A phenylalanine in a loop, its aromatic ring flanked in sequence by an arginine and a serine, is the most distinctive residue at this site on a DUF4367 domain-containing protein from Halobacillus. The binder is a nanobody, and each round makes one change to the incumbent, the best design so far. All structures and binding outcomes here come from computation, and none has been measured.

Target sequence: MWKRFGVLIFLLFMISACSSKTHAVPSGYHSYNMEKVSSAVEQLEFQPDLPEYIPVPMISVVSDIYQDEGTELMDLSFYTPDNDLLTIKFSQEEIDTPWIAPEELSILDNIDGFYEDNRFSKKLTWEKDGVTYLMTYRASVASEAGNEQSVTRQQLVEVARSFHS

Starting nanobody: EVQLLESGGGEVQPGGSLRLSCAASGFLSSINYASWYRQAPGKQREWVSTISRGGSTDYAESVKGRFTISRDNAKNTLYLQMSSLRAEDTAVYYCAAFYFGPNPPDFSEYWGQGTLVTVKP

Structure prediction before any mutation:
Amino acid sequence: MWKRFGVLIFLLFMISACSSKTHAVPSGYHSYNMEKVSSAVEQLEFQPDLPEYIPVPMISVVSDIYQDEGTELMDLSFYTPDNDLLTIKFSQEEIDTPWIAPEELSILDNIDGFYEDNRFSKKLTWEKDGVTYLMTYRASVASEAGNEQSVTRQQLVEVARSFHS
Amino acid sequence: EVQLLESGGGEVQPGGSLRLSCAASGFLSSINYASWYRQAPGKQREWVSTISRGGSTDYAESVKGRFTISRDNAKNTLYLQMSSLRAEDTAVYYCAAFYFGPNPPDFSEYWGQGTLVTVKP
Repeated sequence: MWKRFGVLIFLLFMISACSSKTHAVPSGYHSYNMEKVSSAVEQLEFQPDLPEYIPVPMISVVSDIYQDEGTELMDLSFYTPDNDLLTIKFSQEEIDTPWIAPEELSILDNIDGFYEDNRFSKKLTWEKDGVTYLMTYRASVASEAGNEQSVTRQQLVEVARSFHS
Repeated sequence: EVQLLESGGGEVQPGGSLRLSCAASGFLSSINYASWYRQAPGKQREWVSTISRGGSTDYAESVKGRFTISRDNAKNTLYLQMSSLRAEDTAVYYCAAFYFGPNPPDFSEYWGQGTLVTVKP
């Protein structure tokens, strides 16, 4: 007369296979160091979505997490060989940036955003699940004004869509 | 941090002149580009003119030869001298300043609240 236990516990093992979707980076877009960025995001008290690709080739990415009036924020800054700058800000509150006459546009079916090109920067903002996103691109000083090689509005919108796919 | 305040707007007859000023708090001399923009009623904001830190100037085609941008670093002030004014120049005029940090790479933009220019028939 001895106990029979242990075998029934194996049936409660629901192993979720971690399936990472491997996908080709679309033409005109670039991969980035997602492991470094994901590790930085894990330090936040909230969980933003991240882009699957970016519109610039990067040398490095720098993250900065800080508090503003009790609100946690994160900045990602992507640096390029040509000294362009792409910055993505995450916040659970409104992000303070000057908007003059932004154009409203659709990011995804249930996500609208605002875009502005003021000749020196391009900004795109949207909100999903209580997180506000602000993506800012500026070309290097040497490629200012009328540079057709700069990141386009359509590329910024496509990158924004990739956060939430 | 830079704060900008425009002044000098008002009513003027066609062919007249006005001088706009943009007083900066902070370090205008450290700013890479200073600019004027304008927004007519019901229209998108448009670029008017830019002056670089080194003094190079550029103008929108619609104002070239009529407007002159300048700055006085000692007074920490940006100017727009407007002449030969036309009805199409009626707008709120905004000054802006753009900082491009080299080490580390950075970018900041600062905007004033605007001053109204009205060119009457």

Residues are numbered sequentially along each chain, not by an antibody scheme.

## Round 1: position 106

What does D106→Q do? This aspartate in the binder's CDR3 has no assignable partners, because the starting design lacks a reliable pose on the target.

The change is predicted to be harmful and is dropped. Removing the charge leaves the pose unresolved, so no contact explains the result.

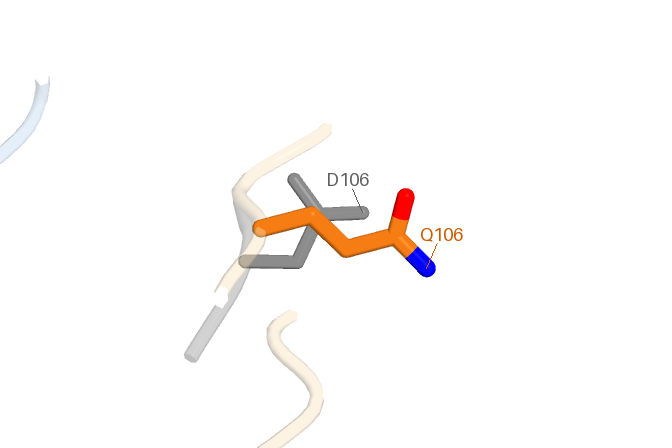
D106→Q, with the old binder laid onto the new pose, the old side chain gray and the new one orange; target residues, blue in close-ups, are too distant to appear. Here and below, any dashes link polar atoms that lie close in one sampled model; the text follows the consensus of the predictions, so the two can differ.

## Round 2: position 100

How does F100→L fare, trading a CDR3 ring with unknown partners for a branched aliphatic side chain?

The variant is a poorer predicted binder than the start. Its placement is also uncertain, so the loss of aromatic surface is only a possible cause.

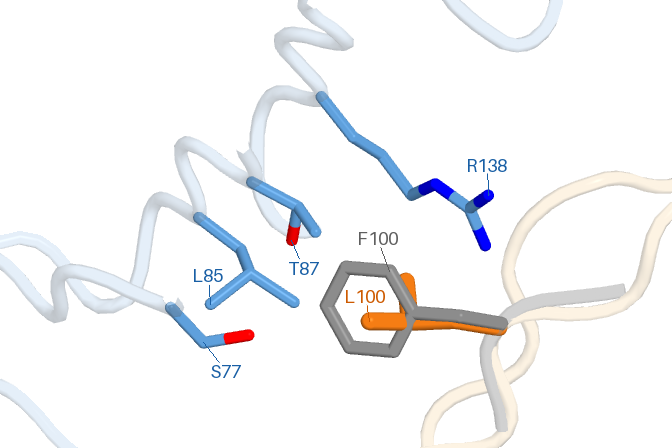
F100→L, with the old binder laid onto the new pose, near target S77, L85, T87 and R138.

## Round 3: position 35

What follows from S35→F, which puts a large ring in place of a small CDR1 serine whose contacts are undefined?

The result is a poorer predicted binder, and the start remains the incumbent. The ring may be too bulky, but there is no dependable pose in which to check.

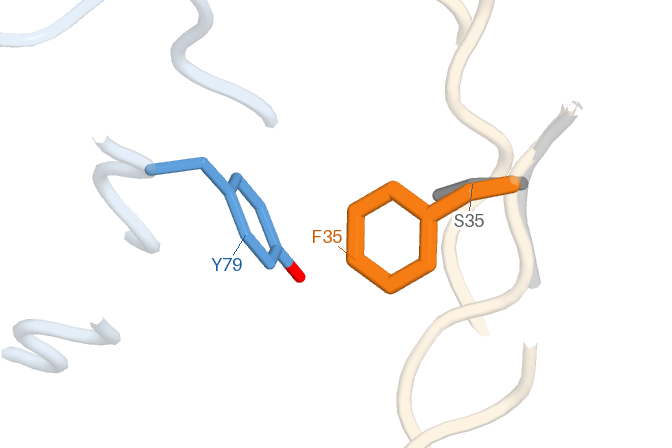
S35→F, shown with target Y79.

## Round 4: position 101

G101 is a CDR3 glycine, likewise without known partners. What is the effect of G101→E?

It is predicted to be harmful, so glycine stays. Glutamate adds charge and restricts the backbone, but with the complex still unsettled, neither can be singled out.

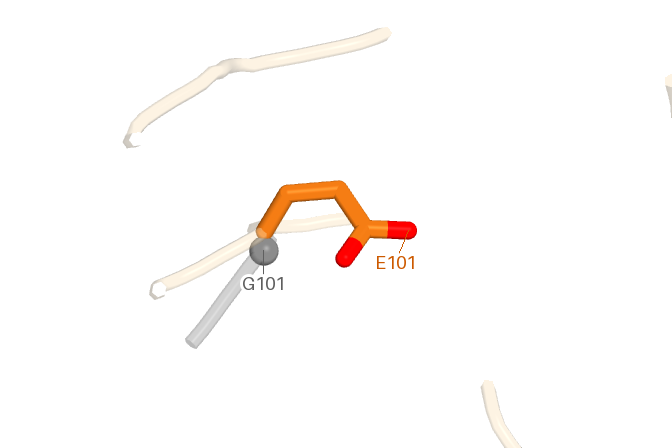
G101→E, with no target residue near enough to draw.

## Round 5: position 32

What about N32→D, which gives a CDR1 residue with no established contacts a negative charge while nearly preserving its shape?

This variant is a far better predicted binder and becomes the incumbent. The nanobody now has a credible pose, yet D32 makes no consistent contact with the target. An effect on loop shape or overall charge is possible, though the contacts do not explain the gain.

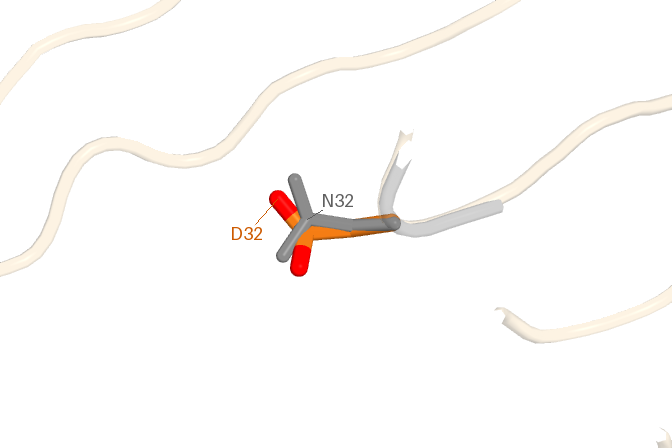
N32→D, with no target residue within drawing range.

## Round 6: position 98

In the incumbent, F98 of CDR3 rests against F120, the target's loop phenylalanine. What happens with F98→L?

The change is predicted to be very harmful and is discarded. The nanobody no longer settles into a trustworthy pose, which suggests that leucine, although hydrophobic, cannot replace the fit between the rings.

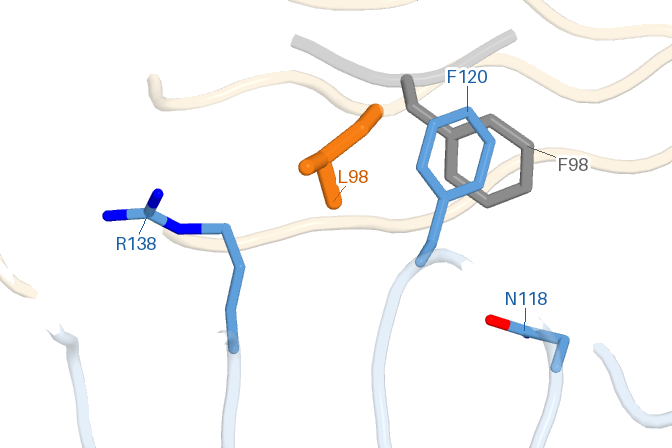
F98→L, shown with target N118, F120 and R138.

## Round 7: position 102

P102 in CDR3 only grazes target N83. How does P102→T compare?

It gives a better predicted binder and is carried forward with D32. Threonine brushes N83 just as lightly, so the benefit may come from freeing the backbone of proline's constraint.

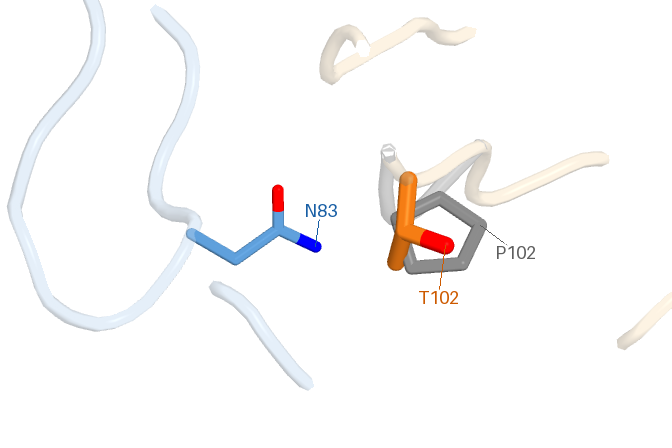
P102→T beside target N83.

## Round 8: position 105

Another CDR3 proline, P105, lies against target Y79 and N83. What does P105→N do?

The variant is a far poorer predicted binder, and proline stays. With asparagine, the pose becomes unreliable. Proline probably supplies both a nonpolar surface for the target's tyrosine and a useful bend in the binder's loop.

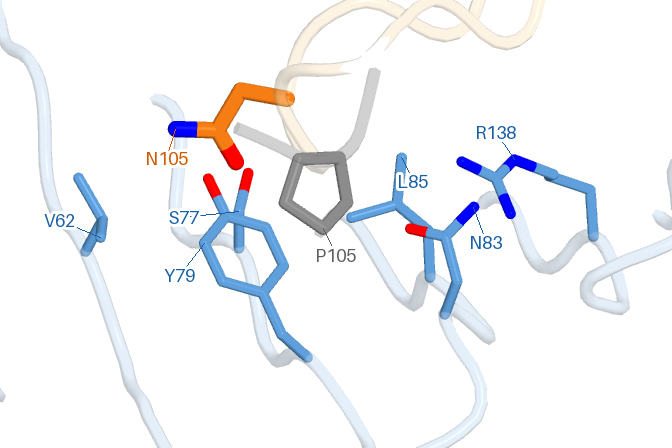
P105→N, with the variant laid onto the earlier design's pose, near target residues including Y79, N83 and L85.

## Round 9: position 35

S35 of CDR1 now makes glancing contact with target F120. What comes of removing its hydroxyl with S35→A?

The change is predicted to be helpful and joins the incumbent. A35 packs against F120, and binder Q44 gains contact with target A101, although binder F98 and W111 lose their packing with target N118. A small nonpolar group seems to suit the ring better than a hydroxyl does, while the phenylalanine tried earlier may simply be too large.

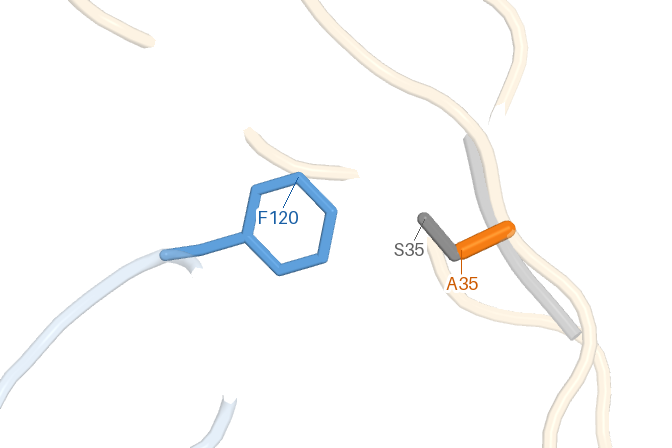
S35→A beside target F120.

## Round 10: position 33

Y33 in CDR1 touches target F120 and A142 and hydrogen-bonds to the backbone of A142. How does the design respond to Y33→F?

It becomes a poorer predicted binder, so tyrosine is retained. F33 still meets F120 but loses both the bond and the packing at A142, and binder F100 loses A142 too. The hydroxyl probably helps hold that stretch of target loop against the nanobody.

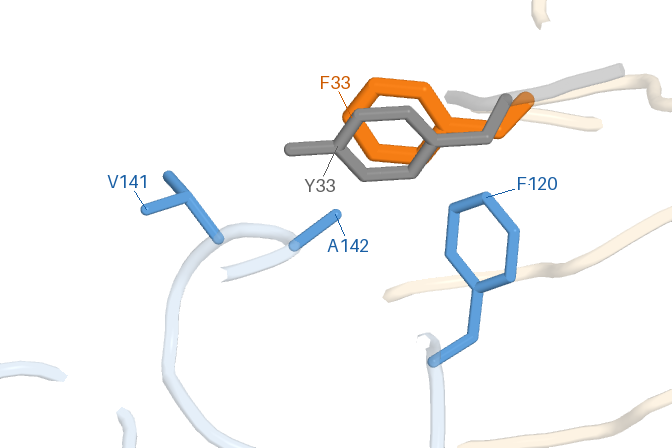
Y33→F, shown with target F120, V141 and A142.

## Round 11: position 100

Binder F100 nestles among target F120, R138, S140, V141 and A142. What does adding a hydroxyl through F100→Y do?

The change is predicted to be harmless but brings no clear gain, and the incumbent stands. Y100 keeps the same packing and adds a hydrogen bond to the F120 backbone. That bond may only repay the cost of taking the hydroxyl out of water.

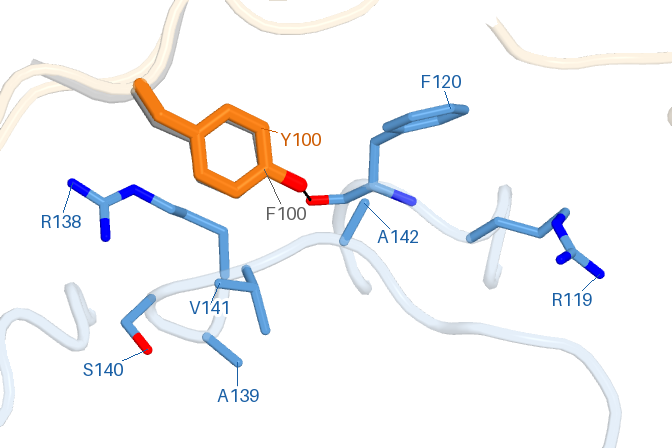
F100→Y, shown with target R119, F120 and R138 through A142.

## Round 12: position 33

What if Y33→I puts a branched aliphatic residue where the binder's tyrosine spans target F120 and A142?

A far poorer predicted binder results, and it is set aside. I33 reaches only F120, while binder A35 loses F120 and binder F100 loses A142. Binder F98 and W111 regain target N118, and binder E109 hydrogen-bonds to target S121, without making up the loss. Since phenylalanine costs less here, the ring appears to matter as well as the hydroxyl.

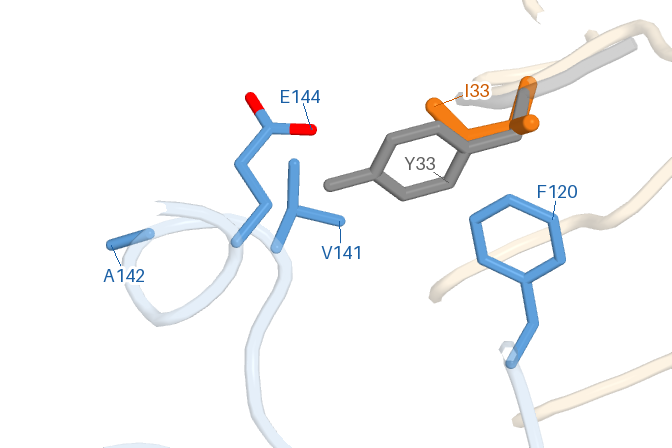
Y33→I, shown with target F120, V141, A142 and E144.

## Round 13: position 100

How does F100→W fare, enlarging the CDR3 ring that contacts target F120, R138 and S140 through A142?

It is predicted to be harmful, so phenylalanine stays. W100 hydrogen-bonds to the backbone of target A139 and S140 and still packs with F120, R138 and S140, but it gives up V141 and A142. Taken with leucine and tyrosine, this suggests that the fit of a six-membered ring matters more than extra hydrogen bonds.

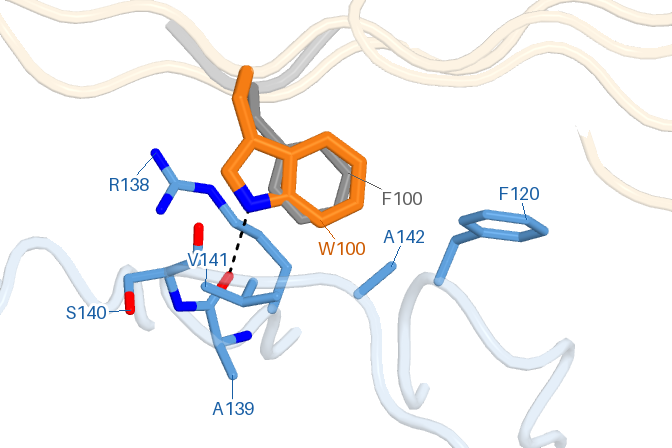
F100→W, shown with target F120 and R138 through A142.

## Round 14: position 33

Binder Y33 still leans on target F120 and bonds to the A142 backbone. Where does Y33→V leave the design?

The variant is a far poorer predicted binder and is not kept. V33 retains only F120, and binder A35, Q44 and F100 lose target F120, A101 and S140, respectively. Binder Y37 and F98 gain packing with target N118, and binder R45 forms a salt bridge with target E116. As with isoleucine, a side chain too short to reach A142 seems to let the interface shift unfavorably.

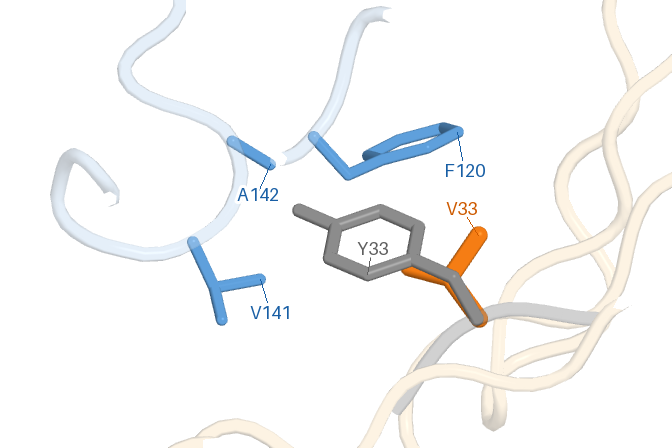
Y33→V, shown with target F120, V141 and A142.

## Round 15: position 34

A34 in CDR1 has no lasting contact with the target. What does the added bulk of A34→L do?

It is predicted to be harmless, with no real advantage, so alanine remains. L34 finds no regular partner either, probably because this position points away from the interface.

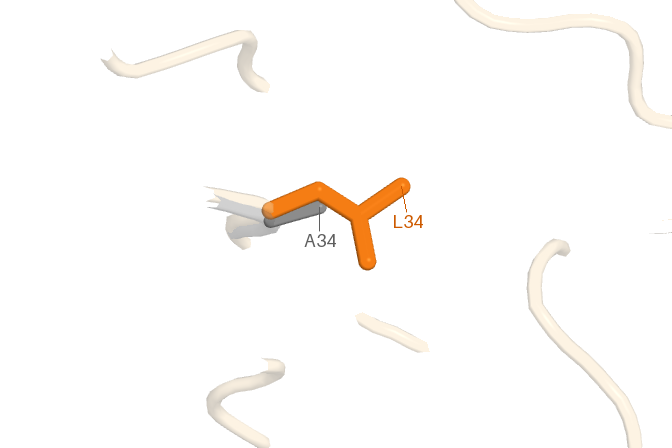
A34→L, with no target residue close enough to show.

## Round 16: position 98

What happens when F98→W sets a larger aromatic group where the CDR3 phenylalanine meets target F120?

The change is predicted to be very harmful and is rejected. W98 still contacts F120, but binder A35 loses that contact, and the salt bridge from binder E109 to target K123 disappears. The larger ring probably displaces its neighbors. With leucine also faring badly, the position seems to need phenylalanine's particular size and shape.

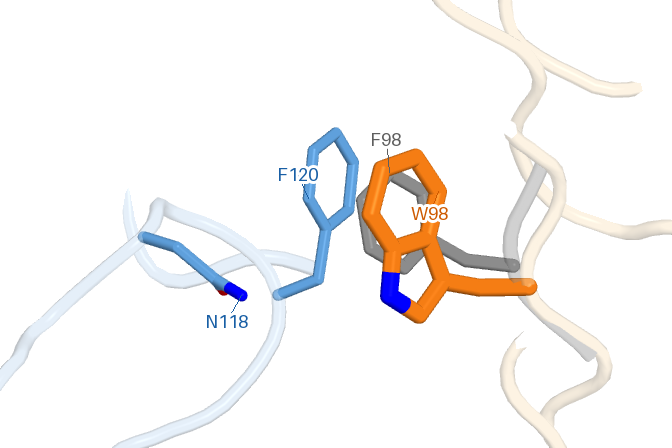
F98→W, shown with target N118 and F120.

## What the target wants

The best design overall carries N32→D, S35→A and P102→T. It is a far better predicted binder than the start, and its interface is modelled with confidence.

Final nanobody: EVQLLESGGGEVQPGGSLRLSCAASGFLSSIDYAAWYRQAPGKQREWVSTISRGGSTDYAESVKGRFTISRDNAKNTLYLQMSSLRAEDTAVYYCAAFYFGTNPPDFSEYWGQGTLVTVKP

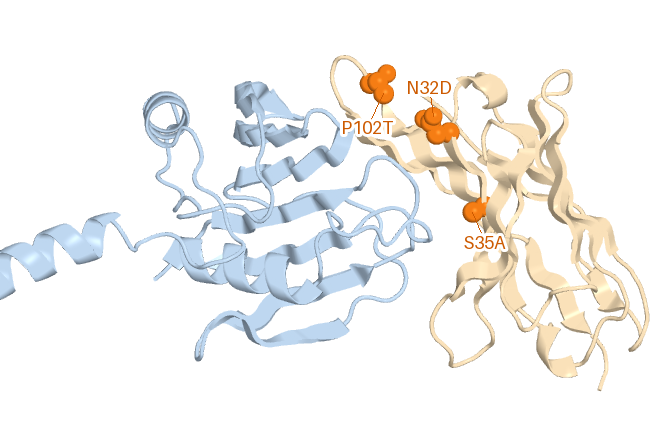
The whole final complex, with the target pale blue, the binder pale orange and the side chains that differ from the start as orange spheres.

The predictions favor a close-fitting pocket around target F120, formed by binder Y33, A35, T50, F98 and F100. Among the residues tried, they prefer alanine at 35, phenylalanine at 98, and phenylalanine or tyrosine at 100. At 33 they prefer tyrosine, whose hydroxyl can reach the backbone of target A142.

Along the target's strands, they favor keeping binder G101, whose backbone bonds to target N83 and R138, and binder P105, which ends up against target Y79 and L85. Aspartate at binder position 32 and threonine at 102 are also preferred, for reasons the contacts leave open.

Other modelled contacts are untested by any change. Binder F107 lies against target S121, T136 and R138, while framework residues Q44, R45 and W111 cover the target's nonpolar P98, I100 and A101. Binder D58 and E109 form salt bridges with target R119 and K123, respectively, although D58 also sits near the like charge of target E144.

The predictions argue against aliphatic replacements for the pocket's rings, tryptophan at binder position 98 or 100, and asparagine at 105. With less structural support, they also disfavor phenylalanine at 35, glutamate at 101 and glutamine at 106. In these models, an added hydrogen bond or salt bridge does not compensate for a looser fit around target F120 and A142.